# Changing a minibinder against a bacterial SnoaL-like protein

The target is a SnoaL-like domain-containing protein from bacteria.

Target sequence: MFVVQRGEEPPHPMTATQQLLTTFYEAFQRKDYATMQACYADTAVFNDPAFPNLNAAQVRAMWEMLIRQGKDMQLTYRVLDADETTGHAEWTATYTFSKTGRPVVNQVRSSFTFADGKIVSHTDQFDFHTWAKQALGLTGLLLGWTSFLQQKVQQTALGSLAAFMNKGQQPS

Starting binder sequence: DDELEDFEEFLERMLKRAEDFDEDEQEELEEDFLEFLVFIASDEEELERYLRAARKVMKDLKKERERRNRRR

Every structure and outcome here is computed, so the verdicts reflect predicted interfaces rather than measured affinities.

## The first helix and the target's Lys152 region

The binder's Lys16, in its first helix, has no steady contact with the target. Should we expect Lys16Glu to boost binding?

Prediction: Yes, a boost is likely. Glu16 makes no steady contact either, and the binder's Arg17 loses a hydrogen bond to the backbone of target Leu142, so the contacts do not explain the gain. The change is carried forward.

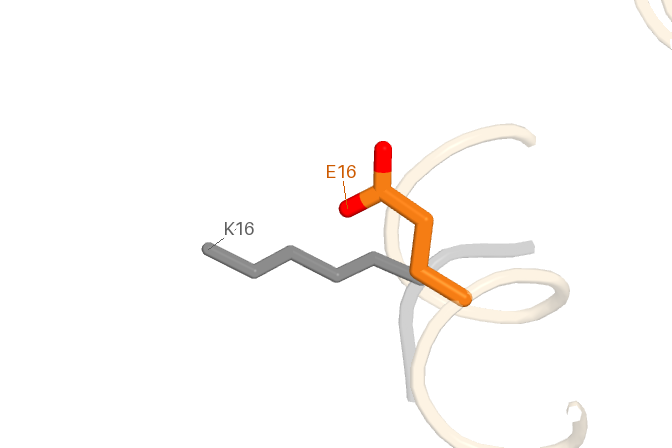
Lys16Glu, with no target residue near enough to draw; close-ups show the old side chain in gray, the new one in orange and target residues in blue. These views use one predicted model apiece and draw its polar contacts as dashes; some don't hold up in repeat predictions, and the text doesn't count them.

In the binder's second helix, Phe39 nestles among target Phe97, Lys99, Leu136 and Thr156. In what direction, if any, would Phe39Lys move binding?

Prediction: Sharply downward. The candidate cannot be placed reliably on the target. A flexible, charged lysine is probably a poor substitute for a ring in this partly hydrophobic site, especially beside the target's own Lys99.

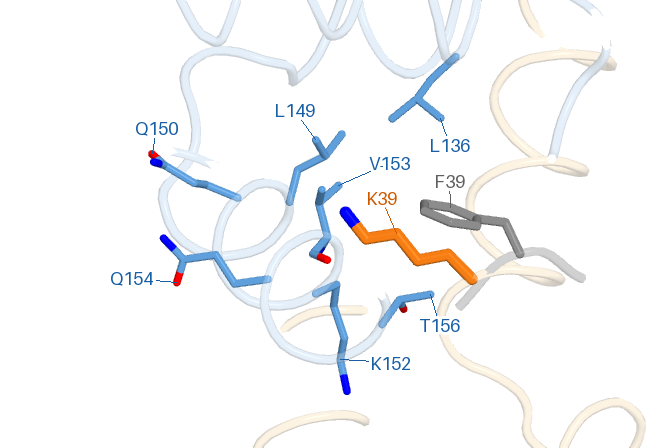
Phe39Lys laid onto the earlier design's pose, with target residues including Leu136, Leu149, Lys152 and Thr156.

Near the start of the first helix, the binder's Glu3 forms a salt bridge with target Lys152. Should Glu3Arg be considered a gain-of-binding variant?

Prediction: No, it loses binding. No dependable arrangement of the complex emerges. Reversing the charge probably turns an attraction to Lys152 into a repulsion.

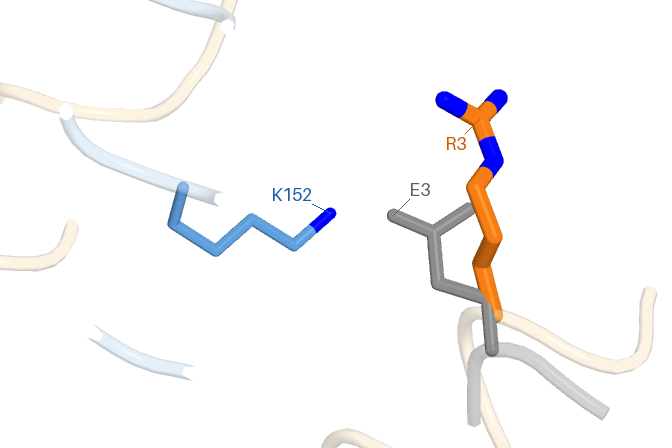
Glu3Arg and target Lys152.

## Helix faces along the target's hydrophobic patch

The binder's Asp6, in the first helix, lies against target Phe148. What does Asp6Tyr do to binding?

Prediction: It weakens binding. Tyr6 still touches Phe148, but pairing the rings brings no advantage. The acid may be useful in itself, since negative charge tends to stabilize the beginning of a helix.

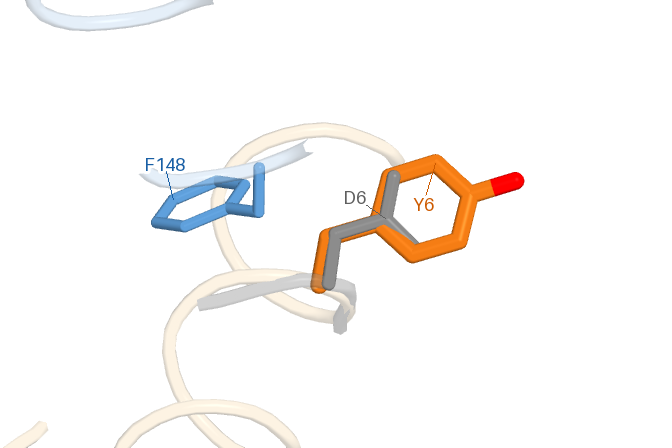
Asp6Tyr and target Phe148.

Farther along that helix, the binder's Arg17 rests against target Leu142 and Trp145. Is Arg17Val harmful or helpful to the complex?

Prediction: Harmful. Val17 keeps Leu142 but no longer reaches Trp145. The binder's Met14 also loses touch with Leu142, although its Glu46 gains a salt bridge to target Lys152. Arginine's length seems to matter here, and valine is also less comfortable in a helix.

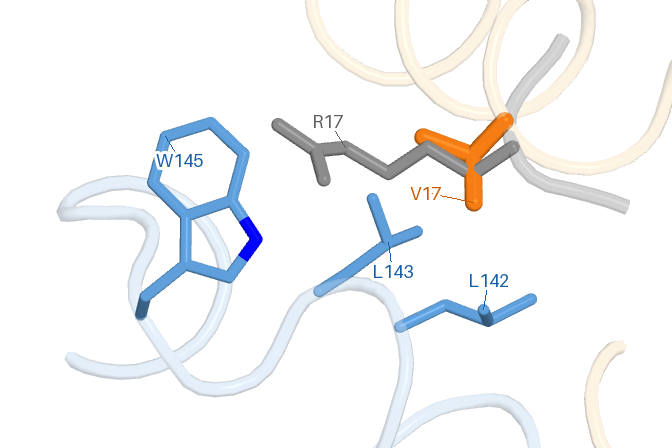
Arg17Val with target Leu142, Leu143 and Trp145.

The binder's Met14, also in the first helix, contacts target Thr139, Leu142 and Leu143. Where does Met14Leu belong: stronger binder, weaker binder or no change?

Prediction: Stronger binder. Leu14 keeps both leucines and gives up Thr139, which the binder's Phe10 now touches. The binder's Arg13 meets Leu143, and Arg17 recovers its hydrogen bond to the Leu142 backbone. Leucine, shorter and less flexible than methionine, may let this helix settle more snugly. The change joins Lys16Glu in the best design so far.

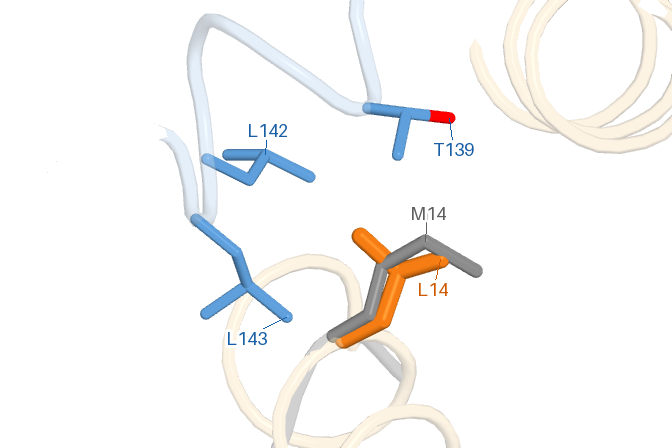
Met14Leu with target Thr139, Leu142 and Leu143.

In the second helix, the binder's Asp32 forms a salt bridge with target Arg102, touches Gly137 and Leu138, and hydrogen-bonds to the Leu138 backbone. Should we expect Asp32Ser to boost binding?

Prediction: No, expect no change. Ser32 loses the Arg102 and Leu138 contacts, stays against Gly137, and hydrogen-bonds to both the side chain and backbone of Thr139. The backbone of the binder's Phe33 also bonds to Thr139. One polar network apparently compensates for the other, and Asp32 is retained.

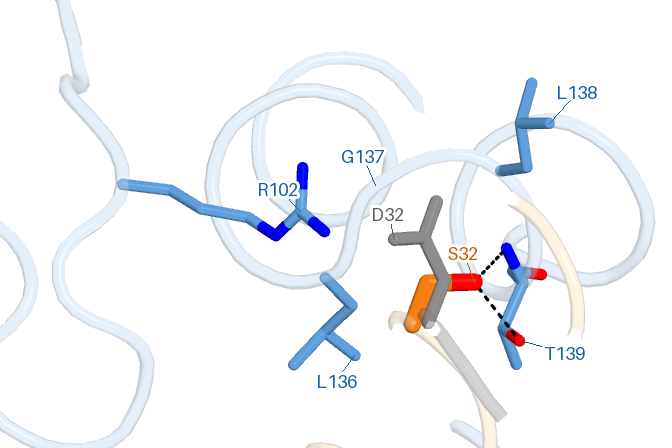
Asp32Ser with target Arg102 and the stretch from Leu136 to Thr139.

A turn earlier, the binder's Glu28 leans on target Leu138. In what direction, if any, would Glu28Leu move binding?

Prediction: Downward. Leu28 still touches Leu138, while the binder's Asp32 loses contact with target Gly137. Glutamate's carbon chain may already supply the packing available here, leaving little for a hydrophobic replacement to add.

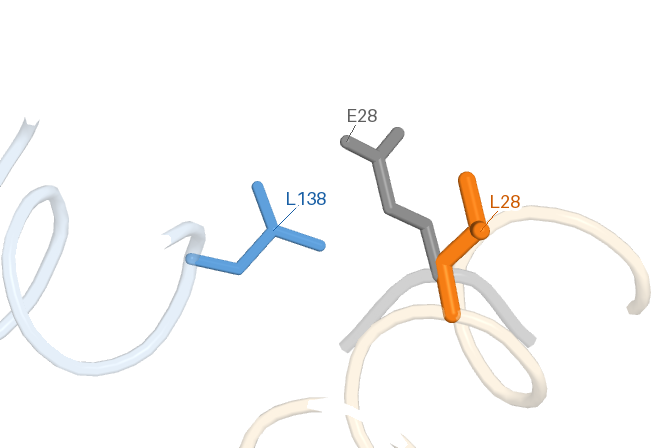
Glu28Leu and target Leu138.

Back in the first helix, the binder's Asp6 still sits against target Phe148. Should Asp6Leu be considered a gain-of-binding variant?

Prediction: No, it loses a great deal of binding. Leu6 has no steady target contact. The binder's Phe10 trades target Thr139 for Thr146, Arg13 leaves Leu143, and Arg17 no longer lies against Leu142, although the Phe33 backbone gains a hydrogen bond to Thr139. The first helix appears to shift. With tyrosine also unfavorable, this position seems to prefer its small acid to hydrophobic bulk.

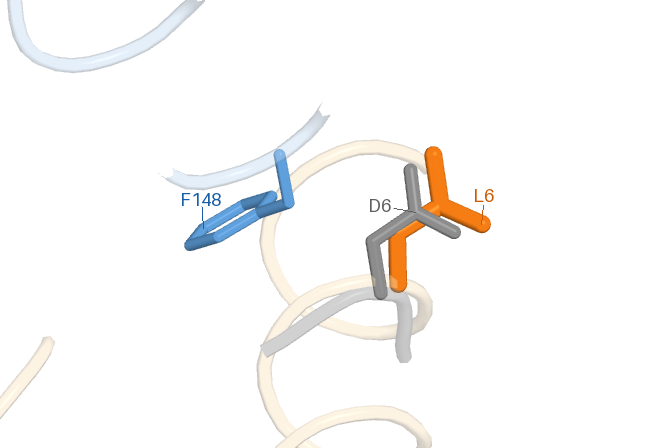
Asp6Leu and target Phe148.

## Aromatic and aliphatic contacts across the interface

In the loop after the first helix, the binder's Phe21 touches target Leu142. What does Phe21Tyr do to binding?

Prediction: It weakens binding. Tyr21 keeps the Leu142 contact, so the contacts alone give no explanation. The added hydroxyl may be costly in nonpolar surroundings, where it finds no hydrogen-bonding partner on the target.

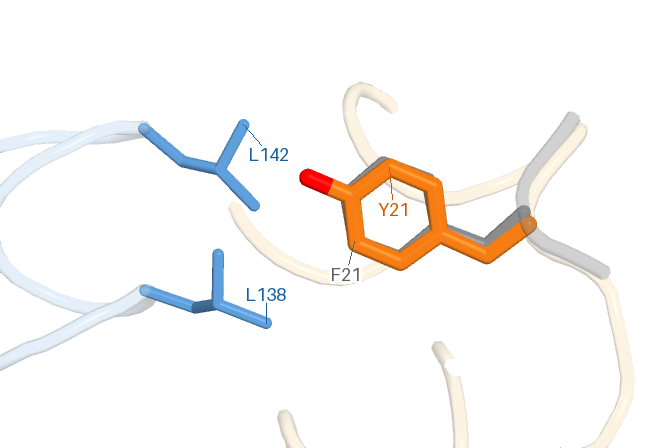
Phe21Tyr with target Leu138 and Leu142.

The binder's Phe7, in the first helix, meets the ring of target Phe148. Is Phe7Tyr harmful or helpful to the complex?

Prediction: Very harmful. The modelled complex loses its well-defined arrangement. Only a hydroxyl has been added, which suggests that the ring occupies a tight, nonpolar space with little tolerance for a polar tip.

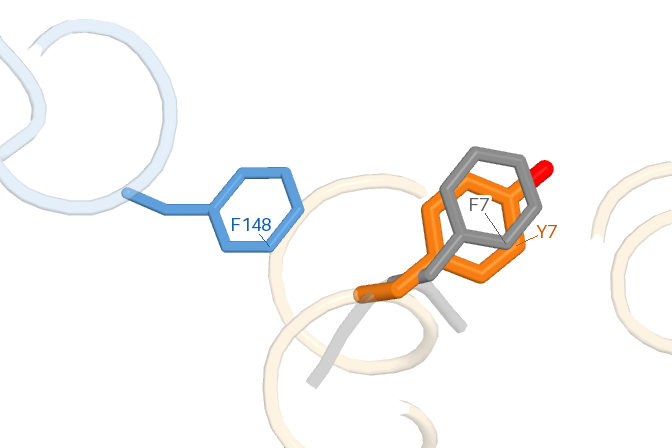
Phe7Tyr and target Phe148.

In the second helix, the binder's Ile40 presses against target Lys152. Is Ile40Ser a stronger binder, a weaker binder or no different?

Prediction: A much weaker binder. Its position on the target becomes uncertain. Lysine has a long hydrocarbon stem beneath its charge, and small, polar serine probably cannot cover that stem as isoleucine does.

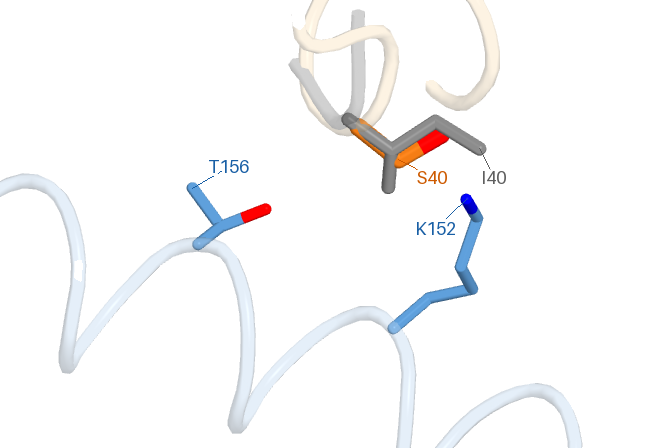
Ile40Ser with target Lys152 and Thr156.

The binder's Arg13, in the first helix, lies against target Leu143. Should we expect Arg13Leu to boost binding?

Prediction: Yes, a large boost is likely. Leu13 holds on to Leu143 and also reaches target Trp145. Replacing a charged group with a helix-friendly hydrophobic one plausibly extends the nonpolar face formed by the binder's Phe10 and Leu14. The change is carried forward with Lys16Glu and Met14Leu.

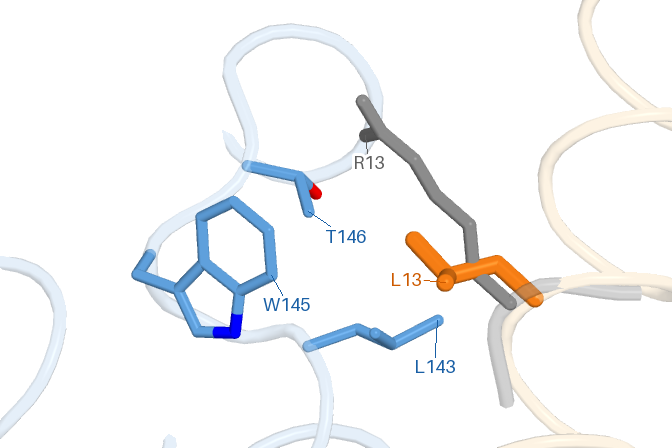
Arg13Leu with target Leu143, Trp145 and Thr146.

## The third helix and the surroundings of Lys152

From the third helix, the binder's Tyr50 hydrogen-bonds to target Lys152. In what direction, if any, would Tyr50Trp move binding?

Prediction: In neither; it stays about level. Trp50 lies against Lys152 instead of hydrogen-bonding to it. A broad ring beside the lysine may be worth about as much as the lost bond. Tyr50 stays.

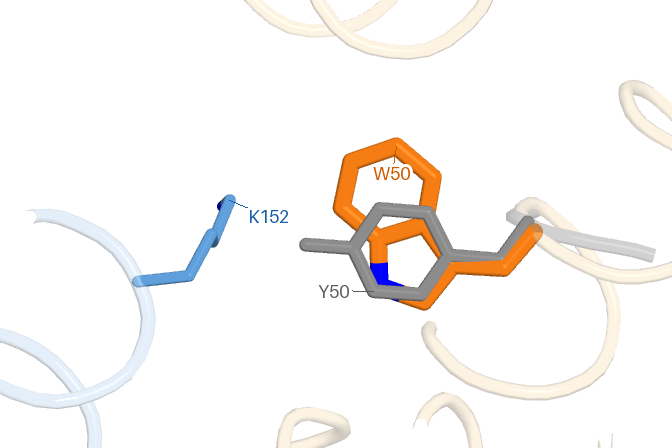
Tyr50Trp and target Lys152.

The binder's Ile40 still contacts target Lys152 from the second helix. Should Ile40Asn be considered a gain-of-binding variant?

Prediction: No, it loses binding heavily. As with serine, no reliable placement is found. Asparagine is closer to isoleucine in size, so the shared failure points to a need for hydrophobic character, either against Lys152 or to support the binder's own fold.

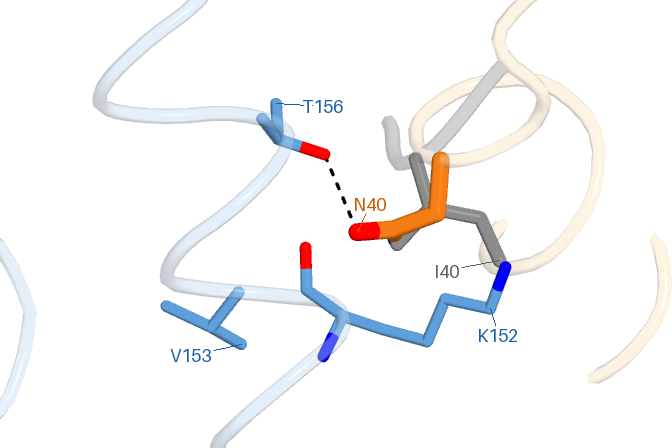
Ile40Asn with target Lys152, Val153 and Thr156.

Late in the third helix, the binder's Arg65 makes no lasting contact with the target. What does Arg65Gln do to binding?

Prediction: Nothing notable; binding holds steady. Gln65 makes no lasting contact either, so the charge here probably matters little to the interface. The change is not kept.

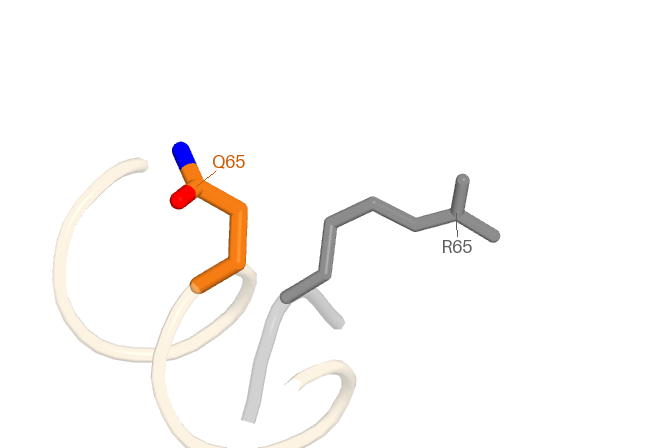
Arg65Gln, with no target residue near enough to draw.

Near the start of that helix, the binder's Glu45 also lacks a steady target contact. Is Glu45Ala harmful or helpful to the complex?

Prediction: Neither; it is roughly neutral. Ala45 likewise does not engage the target, and alanine generally suits a helix, so probably little is disturbed. Glu45 is retained.

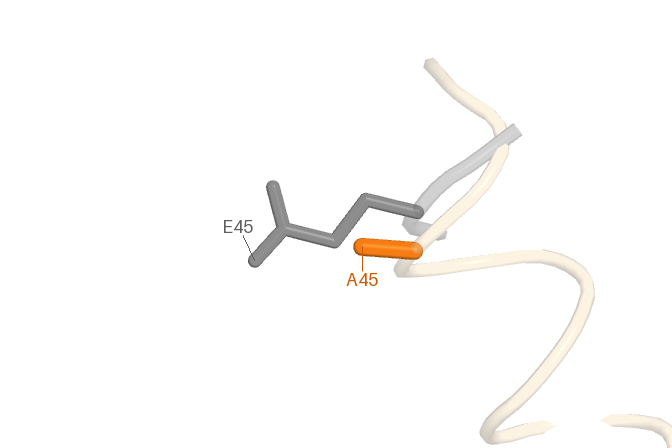
Glu45Ala, with no target residue near enough to draw.

## What this target wants from a binder

The best design overall combines Arg13Leu, Met14Leu and Lys16Glu. It has a confidently modelled interface and is predicted to bind far better than the starting design.

Final binder sequence: DDELEDFEEFLELLLERAEDFDEDEQEELEEDFLEFLVFIASDEEELERYLRAARKVMKDLKKERERRNRRR

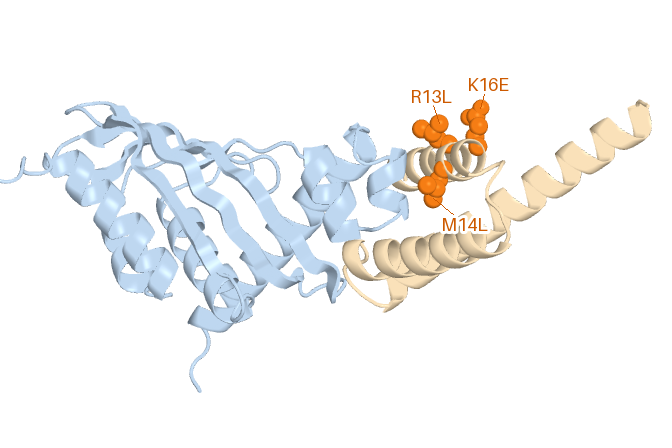
The whole final complex, with the target in pale blue, the binder in pale orange and side chains that differ from the start as orange spheres.

The predictions favor a hydrophobic binder face over the target's stretch from Leu136 to Leu149. In the first helix, that means Phe7 against Phe148, leucines at 13 and 14 over Leu142, Leu143 and Trp145, and a long side chain such as Arg17 reaching Trp145. Phe21 adds cover for Leu142, while Phe39 occupies the site by target Phe97 and Leu136. The binder's Phe10, Leu29 and Phe36 also line this face, though their importance is untested.

Around target Lys152, the predictions favor the binder's Glu3 for the charge and Ile40 for nonpolar packing, with either tyrosine or tryptophan at 50. The binder's Asp32 and the untested Glu35 pair with target Arg102, although serine does about as well at 32. Away from steady contacts, glutamate is preferred to lysine at 16, and the changes tried at 45 and 65 make little difference.

The predictions argue against positive charge at binder positions 3 and 39, polar residues at 40, an added hydroxyl at 7 or 21, and short, branched valine at 17. They also discourage hydrophobic replacements for Asp6 and Glu28: touching a nonpolar target residue is not, by itself, a reason to make a binder position nonpolar.